The target is an MD-2-related lipid-recognition domain-containing protein from mosquitoes (Culicidae), and the sequence used may be a single domain of it.

Target sequence: MAILKLSSVFSVLLLATSTVMGAGVATHPCSGGRPIPTEVRVEGCTVPPCDLVRGSDAIMDMDFTAPFAASNLRTEVVATALGVTAPFELPADRAAACNWLLNAQCPISANEDITYRLSMPVLLIYPRVSLTVEINLVDDAGQSLACFMLDARVVSGRVA

The site is built mostly from strands and loops. Target residues Leu82, Val84, Ala86, Pro91, Leu123, Ile125, Pro127 and Val129 supply nonpolar surface, while Glu89, Arg54 and Arg128 supply charge. The binder is a 64-residue miniprotein that meets this site with two helices.

Starting binder: MTEEEIYKEVLEKGKKYAKLVIKFVEKALKKGDDEAKEDAKWFKENFKTVIKQYMDFVYKSLLN

A model of the two together, with the target as the first chain:
Amino acid sequence: MAILKLSSVFSVLLLATSTVMGAGVATHPCSGGRPIPTEVRVEGCTVPPCDLVRGSDAIMDMDFTAPFAASNLRTEVVATALGVTAPFELPADRAAACNWLLNAQCPISANEDITYRLSMPVLLIYPRVSLTVEINLVDDAGQSLACFMLDARVVSGRVA
Amino acid sequence: MTEEEIYKEVLEKGKKYAKLVIKFVEKALKKGDDEAKEDAKWFKENFKTVIKQYMDFVYKSLLN
């Protein structure tokens, strides 16, 4: 009688299927032997070059194993297009990476498995170019905990 | 940050970005595809607006 009267419970459980990122995308190692993340996922991207849509945020998740303990984390982004390399400006709240750990809190411990989410604004005044984006998660001393390079393309949206 | 520190940071980053825009325009007009060339031309014609919008973004970023 009371077998699965809650077949509608299956529907309720589906609330737990919160939106998740897709499968990992191919990335390149950063220079200098900086630590490589376990996996990188980019919202809306399966195969690079990934579209960075002007006027919106690019959302990326990075899984990594912390190579050492850190009290604070900061995200640094650098872009290279047409042989020009420039810092990619992150708002201070987005660069304050401790607030963006999905499964951990700072201070973090060595060997901890962490998922970090970057919400990177793509400004309307950015040019439509193919680029390589370097995303580097560092501690207060500037030591890298994880770094990757992603092939991307700035697309759409500047209102003329 | 103090008001003076905010002012200096916005000015410094604005100057750096202006130099990068000039360099980008030069390279895109020579080597860019059609979209990059179109945007480079727009940046050249709207240089003041581009730099102002970037500096506004930097300023707002420092208030958070």
């Amino acid at each position: 009688m009371a077998i699965l009267k809650l077949s509608s419970v299956f529907s309720v459980l589906l609330l737990a299927t919160s939106t998740v990122m897709g499968a990992g995308v191919a990335t390149h190692p950063c220079s200098g032997g900086r630590p490589i993340p376990t996996e990188v996922r980019v919202e809306g991207c399966t195969v690079p070059p990934c579209d960075l849509v002007r006027g919106s945020d690019a959302i990326m998740d990075m899984d990594f194993t912390a190579p050492f303990a850190a009290s604070n984390l900061r995200t640094e982004v650098v872009a290279t297009a047409l042989g020009v390399t420039a810092p990619f400006e992150l708002p201070a709240d987005r660069a304050a990476a401790c607030n963006w750990l999905l499964n951990a809190q700072c201070p973090i411990s060595a060997n901890e498995d962490i998922t970090y989410r970057l919400s990177m604004p793509v400004l309307l005044i950015y040019p439509r170019v193919s680029l390589t984006v370097e995303i580097n998660l560092v501690d207060d001393a500037g030591q890298s905990l994880a770094c990757f390079m992603l092939d991307a393309r700035v697309v759409s949206g500047r209102v003329a | 940050m103090t008001e003076e520190e905010i002012y200096k940071e916005v000015l410094e980053k604005g100057k750096k970005y202006a130099k990068l825009v000039i360099k980008f325009v030069e390279k895109a007009l020579k080597k860019g595809d059609d979209e990059a060339k179109e945007d480079a031309k727009w940046f050249k014609e709207n240089f003041k607006t581009v730099i102002k919008q970037y500096m506004d973004f930097v300023y707002k970023s420092l208030l958070n």

All structures and changes in binding here come from computation, with nothing measured. Each variant is built on the best design so far, the incumbent, and compared with it. Substitutions are always in the binder.

The likely effect of Trp42→Tyr with Phe57→Glu is that binding gets much weaker. Both lie in helix 2, where Trp42 only grazes target Arg158 but Phe57 rests against target Glu89, Pro91 and Leu123. The variant cannot be placed reliably, so its contacts are unknown. A carboxylate beside nonpolar residues and another acid is the more plausible culprit, though the pair is not separated. The starting design remains the incumbent.

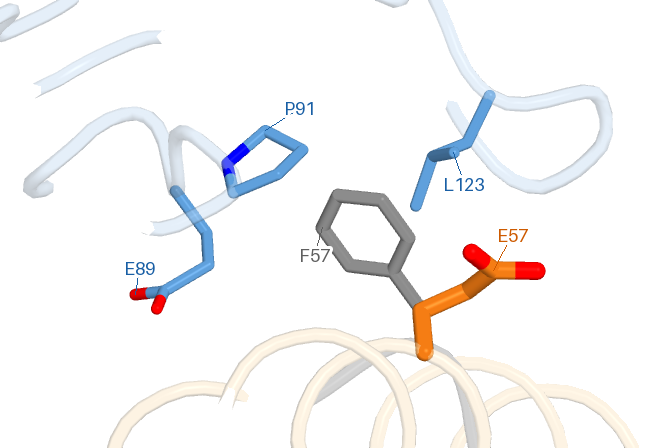
Phe57→Glu near target Glu89, Pro91 and Leu123, with the variant laid onto the earlier pose (old side chain gray, new orange, target residues blue). Throughout, dashed lines are the polar contacts of just the one model drawn; the discussion ignores those that don't recur across predictions.

With Glu38→Gln and Ser61→Ala, both in helix 2, the binder is predicted to hold the target less firmly. Glu38 forms a salt bridge with target Arg128, which the neutral glutamine reduces to a hydrogen bond. Ala61 still touches target Pro91, as serine does, but lacks the hydroxyl. The lost charge pairing is a reasonable explanation, although position 61 may contribute. Neither substitution is kept.

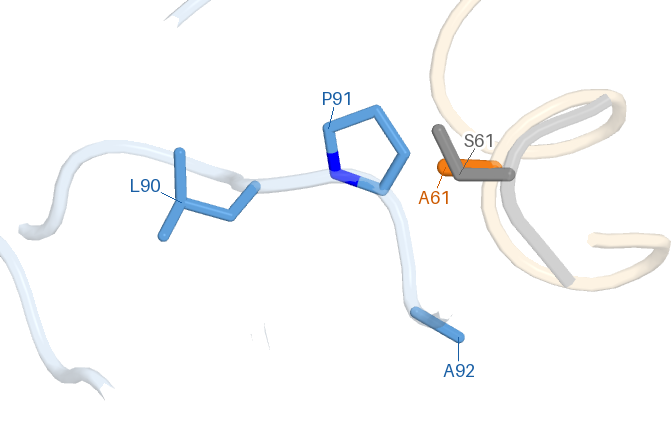
Ser61→Ala beside target Leu90, Pro91 and Ala92.

The entry for Ala36→Pro with Phe57→Leu lists the predicted effect on binding as roughly null. Ala36, in helix 2, brushes target Arg128 and Val129, whereas proline makes no lasting contact. Leu57 keeps target Leu123 but falls short of Glu89 and Pro91.

The pose also shifts. Binder Tyr17 trades its packing against target Ile125 for a hydrogen bond to that residue's backbone and contact with Tyr126, and binder Lys13 reaches target Pro87. Binder Leu20 and Phe24 let go of target Ala86 and Leu82, respectively. These gains and losses may cancel, and the incumbent stands.

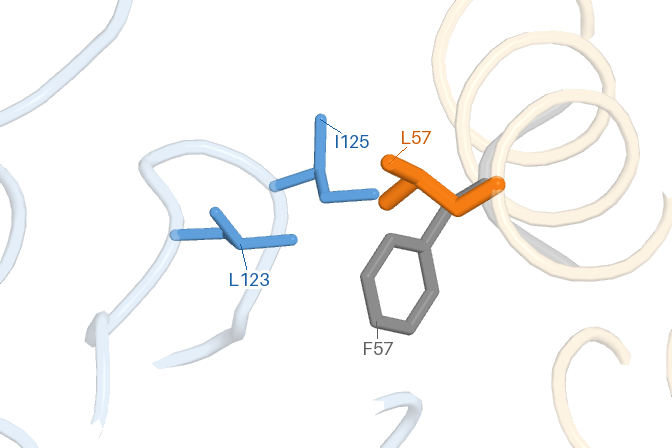
Phe57→Leu near target Leu123 and Ile125, with the old binder laid onto the new pose.

On the matter of Lys23→Met with Ala36→Tyr, predicted binding suffers badly. In the incumbent, Lys23 of helix 1 lies against target Val84, and Ala36 sits just off target Arg128 and Val129. No trustworthy pose emerges for the variant. Methionine should be a reasonable neighbor for valine, so suspicion falls on the tyrosine ring, which may not fit where alanine does. Both are dropped.

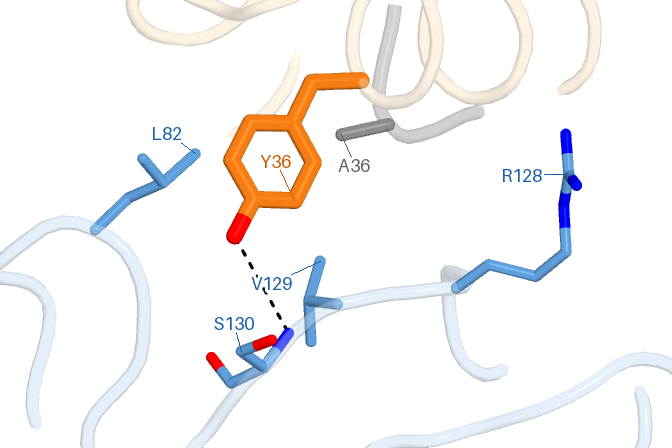
Ala36→Tyr near target Leu82, Arg128, Val129 and Ser130.

The computed effect of Tyr54→Lys with Phe57→Tyr on binding is negative. Tyr54, in helix 2, spans target Glu89 and Ile125, while lysine forms a salt bridge with Glu89 and gives up Ile125. Tyr57 retains target Pro91 and Leu123 and exchanges packing against Glu89 for a hydrogen bond to its backbone. The new polar interactions, which must compete with water, apparently do not repay the lost packing. The incumbent is unchanged.

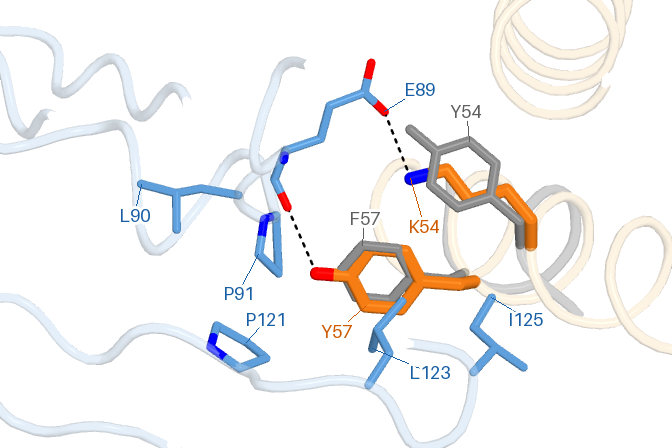
Phe57→Tyr and Tyr54→Lys among target Glu89, Pro91, Leu123 and Ile125.

The likely effect of Tyr17→Phe with Leu20→Asn, both in helix 1, is that binding gets stronger. Each position keeps its partner, with Phe17 against target Ile125 and Asn20 against target Ala86, while binder Lys27 draws back from target Leu82 and Val84. The contacts do not explain the gain. Removing a hydroxyl may suit the nonpolar surroundings of Ile125, but the two substitutions arrive together. Both are carried forward in the new incumbent.

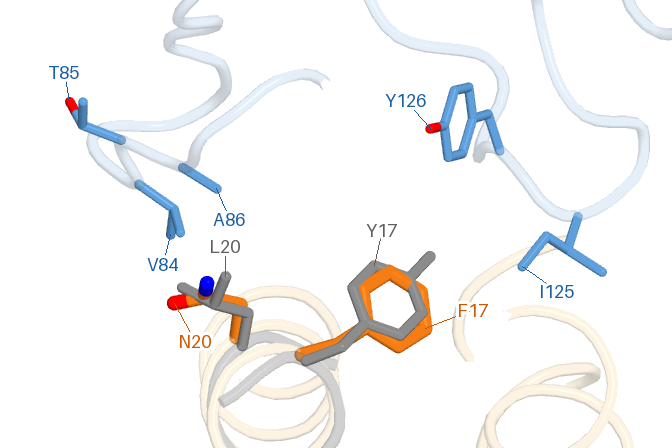
Leu20→Asn and Tyr17→Phe beside target Val84, Ala86, Ile125 and Tyr126.

With Glu12→Lys and Phe43→Met, the binder is predicted to hold the target far more firmly. Position 12, in helix 1, has no persistent target contact with either charge. In helix 2, Phe43 touches target Ile125 and Pro127, whereas methionine touches only Pro127. Further along that helix, binder Val50 now meets target Ile125 and binder Phe57 gains target Pro121.

A slimmer, flexible side chain at 43 may let the helix settle more closely. The charge reversal at 12 could also act through the binder's stability or longer-range electrostatics, so the credit cannot be divided. This variant becomes the incumbent.

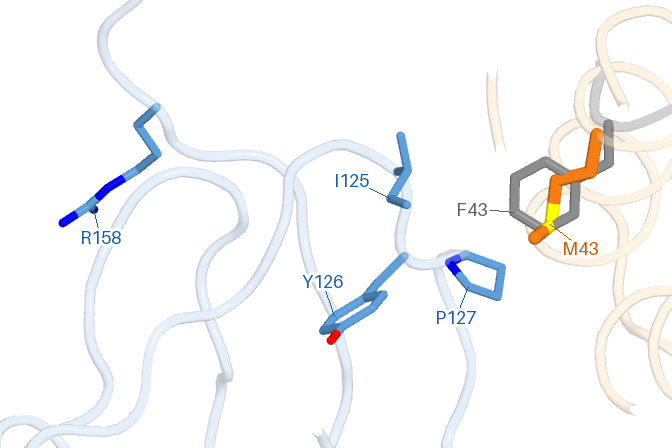
Phe43→Met near target Ile125, Tyr126, Pro127 and Arg158.

The entry for Ala28→Met with Glu35→Leu lists the expected effect on binding as strongly unfavorable. Ala28, in helix 1, is at the edge of contact with target Leu82, and Glu35, in helix 2, lies along target Arg128 and forms a salt bridge with it. The variant's placement is too uncertain to read. Methionine may crowd the space near Leu82, and leucine offers the arginine no polar partner. Neither is retained.

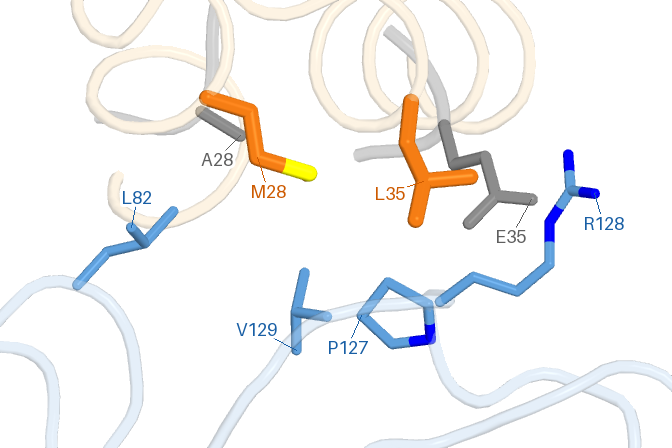
Ala28→Met and Glu35→Leu near target Leu82, Pro127, Arg128 and Val129.

On the matter of Phe24→Met with Tyr54→Ile, modelled binding suffers heavily. Phe24, in helix 1, bridges target Leu82, Pro127 and Val129. Methionine keeps Leu82 but turns to Ala81 and Val84, abandoning the other two. Ile54 holds target Ile125 but loses the packing and hydrogen bond that Tyr54 makes with target Glu89, and binder Val58 also leaves Glu89.

Binder Phe17 gains target Leu123 and Tyr126, evidently without making up the difference. Each original ring seems useful for joining separate parts of the site, and the incumbent keeps both.

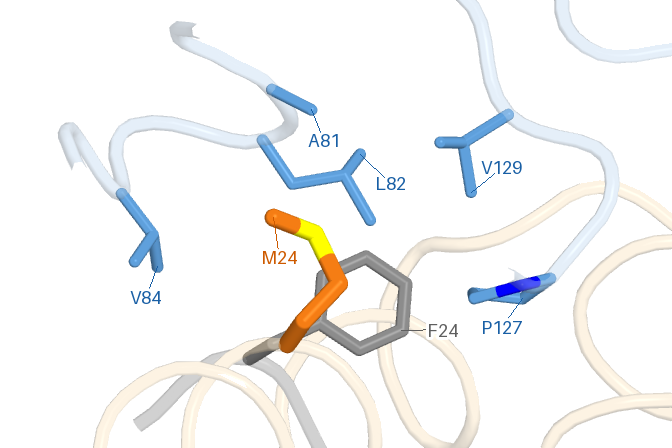
Phe24→Met among target Ala81, Leu82, Val84, Pro127 and Val129.

The predicted effect of Lys27→Arg with Glu35→Thr on binding is about neutral. Lys27, in helix 1, only skims the target, while arginine lies against target Leu82 and Val84 and donates hydrogen bonds to the backbone of Leu82 and Gly83. Thr35 stays against target Arg128 without the salt bridge. A gain may offset a loss, or both may matter little. The incumbent stays.

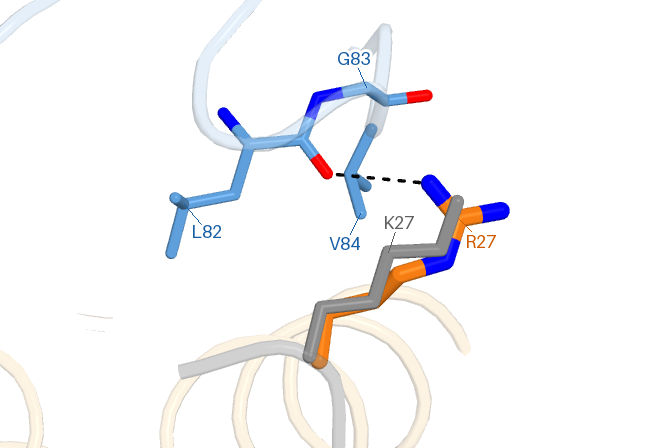
Lys27→Arg beside target Leu82, Gly83 and Val84.

The likely effect of Asn20→Leu with Asn64→Gln is that binding gets neither stronger nor weaker. Leu20 contacts target Ala86 just as asparagine does. At the binder's C-terminus, the longer Gln64 rests against target Asp93, which Asn64 hardly reaches. Target Arg158 also gains a salt bridge from binder Asp39 and contact with binder Trp42. These additions bring no clear benefit, and the variant is set aside.

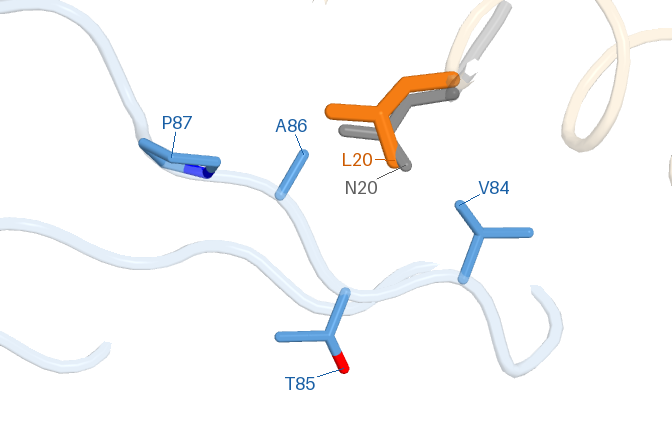
Asn20→Leu near target Val84, Thr85, Ala86 and Pro87.

With Lys31→Leu and Ser61→Leu, the binder is expected to hold the target less firmly. Position 31, in helix 1, stays marginal to target Leu82. Leu61 still meets target Pro91, but binder Phe57 loses Pro91 and binder Val58 loses target Glu89. The bulkier residue may prop the end of helix 2 away from the target. Since the Ala61 variant also falls behind, serine may suit this spot in both size and polarity, though neither variant isolates it. The incumbent is retained.

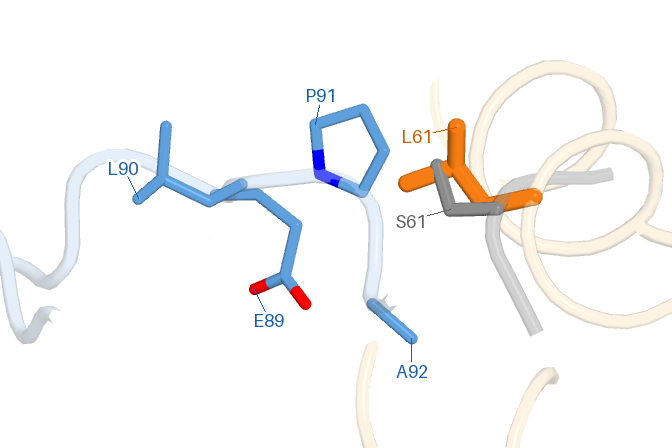
Ser61→Leu beside target Glu89, Leu90, Pro91 and Ala92.

The entry for Glu35→Asp with Ala36→Ser lists the computed effect on binding as essentially null. The shorter acid preserves both the packing and the salt bridge with target Arg128. Ser36 adds hydrogen bonding to the backbone of that arginine, including a link between the two main chains. Such bonds may merely replace those made to water. A small polar residue appears to fit at 36, but neither substitution is adopted.

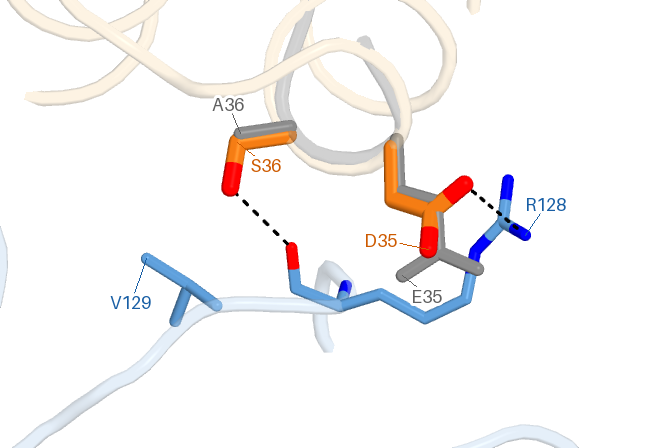
Glu35→Asp and Ala36→Ser next to target Arg128 and Val129.

On the matter of Glu35→Thr with Asp39→Glu, predicted binding is largely unaffected. Thr35 again touches target Arg128 without pairing charges. Asp39, in helix 2, forms salt bridges with target Arg54 and Arg128, lies against Pro127 and Arg128, and hydrogen-bonds to the Arg128 backbone. Glutamate keeps all this and extends to target Arg158. Either acid seems to serve at 39, and the salt bridge from 35 looks dispensable in this setting. The incumbent does not change.

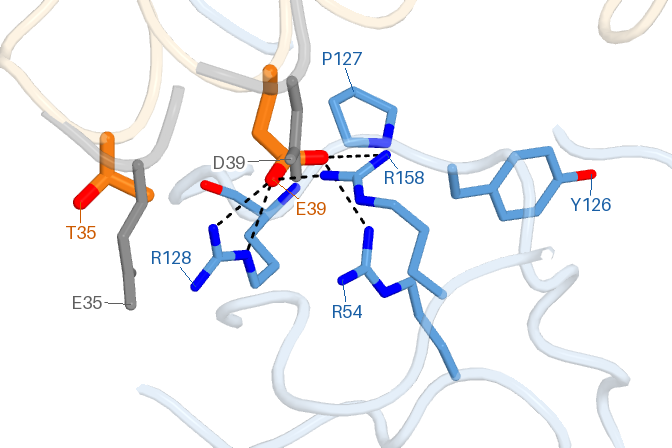
Asp39→Glu and Glu35→Thr among target Arg54, Pro127, Arg128 and Arg158.

The modelled effect of Ala36→Leu with Asp39→Tyr on binding is strongly negative. Leu36 reaches target Leu82 and Val129. Tyr39 lies against target Tyr126 and Pro127 and hydrogen-bonds to the Ile125 backbone, but the salt bridges to Arg54 and Arg128 vanish. Binder Glu38 also loses target Arg128, Phe24 loses target Val129 and Met43 loses target Pro127, although Tyr54 gains target Leu123.

Added bulk seems to displace established contacts while leaving the arginines short of acidic partners. This agrees with the Tyr36 variant, and both substitutions are discarded.

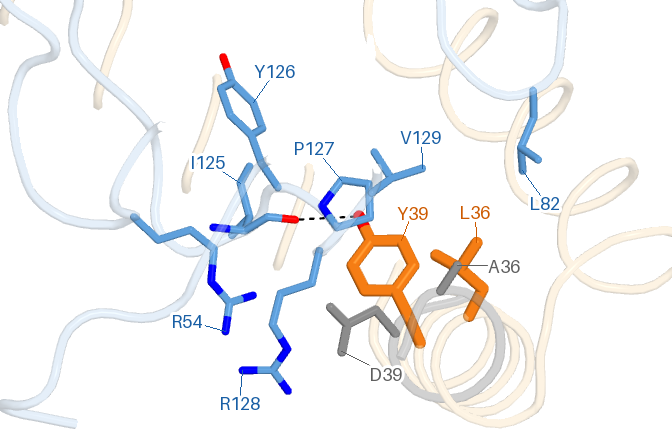
Asp39→Tyr and Ala36→Leu among target Arg54, Leu82, Ile125, Pro127, Arg128 and Val129.

The likely effect of Asn20→Leu with Lys31→Glu is that binding stays about the same. Leu20 again meets target Ala86, position 31 remains at the fringe of target Leu82, and binder Glu35 picks up a salt bridge with target Arg153. Restoring leucine at 20 has now made little difference twice, which hints that Tyr17→Phe matters more in the earlier gain. The incumbent holds.

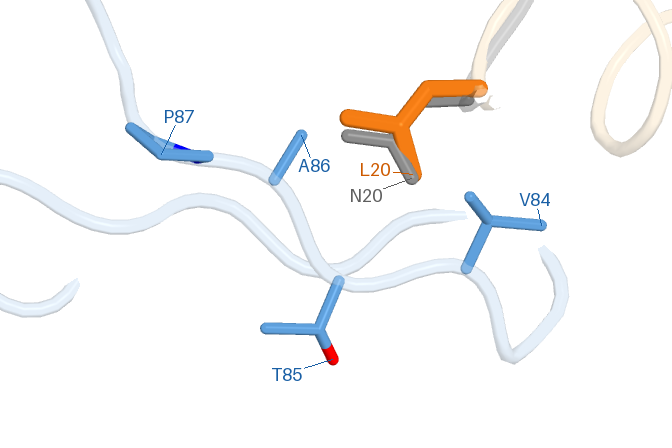
Asn20→Leu beside target Val84, Thr85, Ala86 and Pro87.

The best design overall carries Glu12→Lys, Tyr17→Phe, Leu20→Asn and Phe43→Met. It is predicted to bind far better than the starting design, and its interface is modelled with confidence.

Final binder: MTEEEIYKEVLKKGKKFAKNVIKFVEKALKKGDDEAKEDAKWMKENFKTVIKQYMDFVYKSLLN

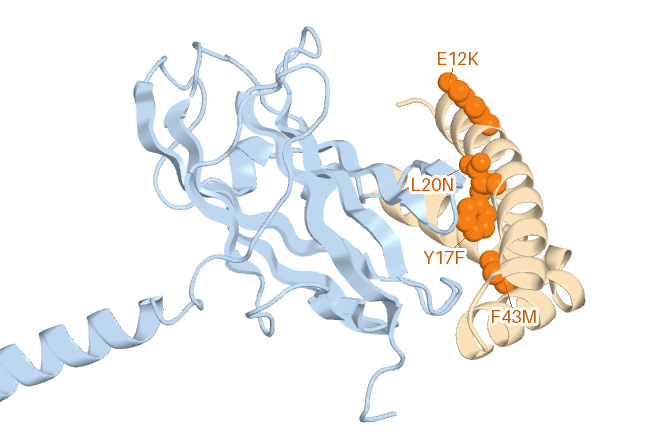
The whole final complex, with the target pale blue, the binder pale orange and the side chains that differ from the start as orange spheres.

For this target, the predictions favor nonpolar coverage of the site with acids facing its arginines. In binder helix 1, that means Phe17 against target Ile125 and Phe24 across target Leu82, Pro127 and Val129. In helix 2, they favor flexible Met43 on target Pro127 (seen only together with Lys12), Tyr54 joining target Glu89 to Ile125, Phe57 over target Pro91, Pro121 and Leu123, and Ser61 beside target Pro91. Binder position 39 appears to need aspartate or glutamate for target Arg54 and Arg128, supported by Glu38.

Binder position 20 accepts asparagine or leucine, 35 accepts an acid or threonine, and extra contacts from 27 or 64 bring no clear predicted gain. Because every variant pairs two substitutions, these preferences remain inferences. The predictions argue against large side chains at binder position 36 and possibly 28, an acid at 57, replacing Ser61, removing the negative charge at 38 or 39, and giving up the rings at 24 and 54.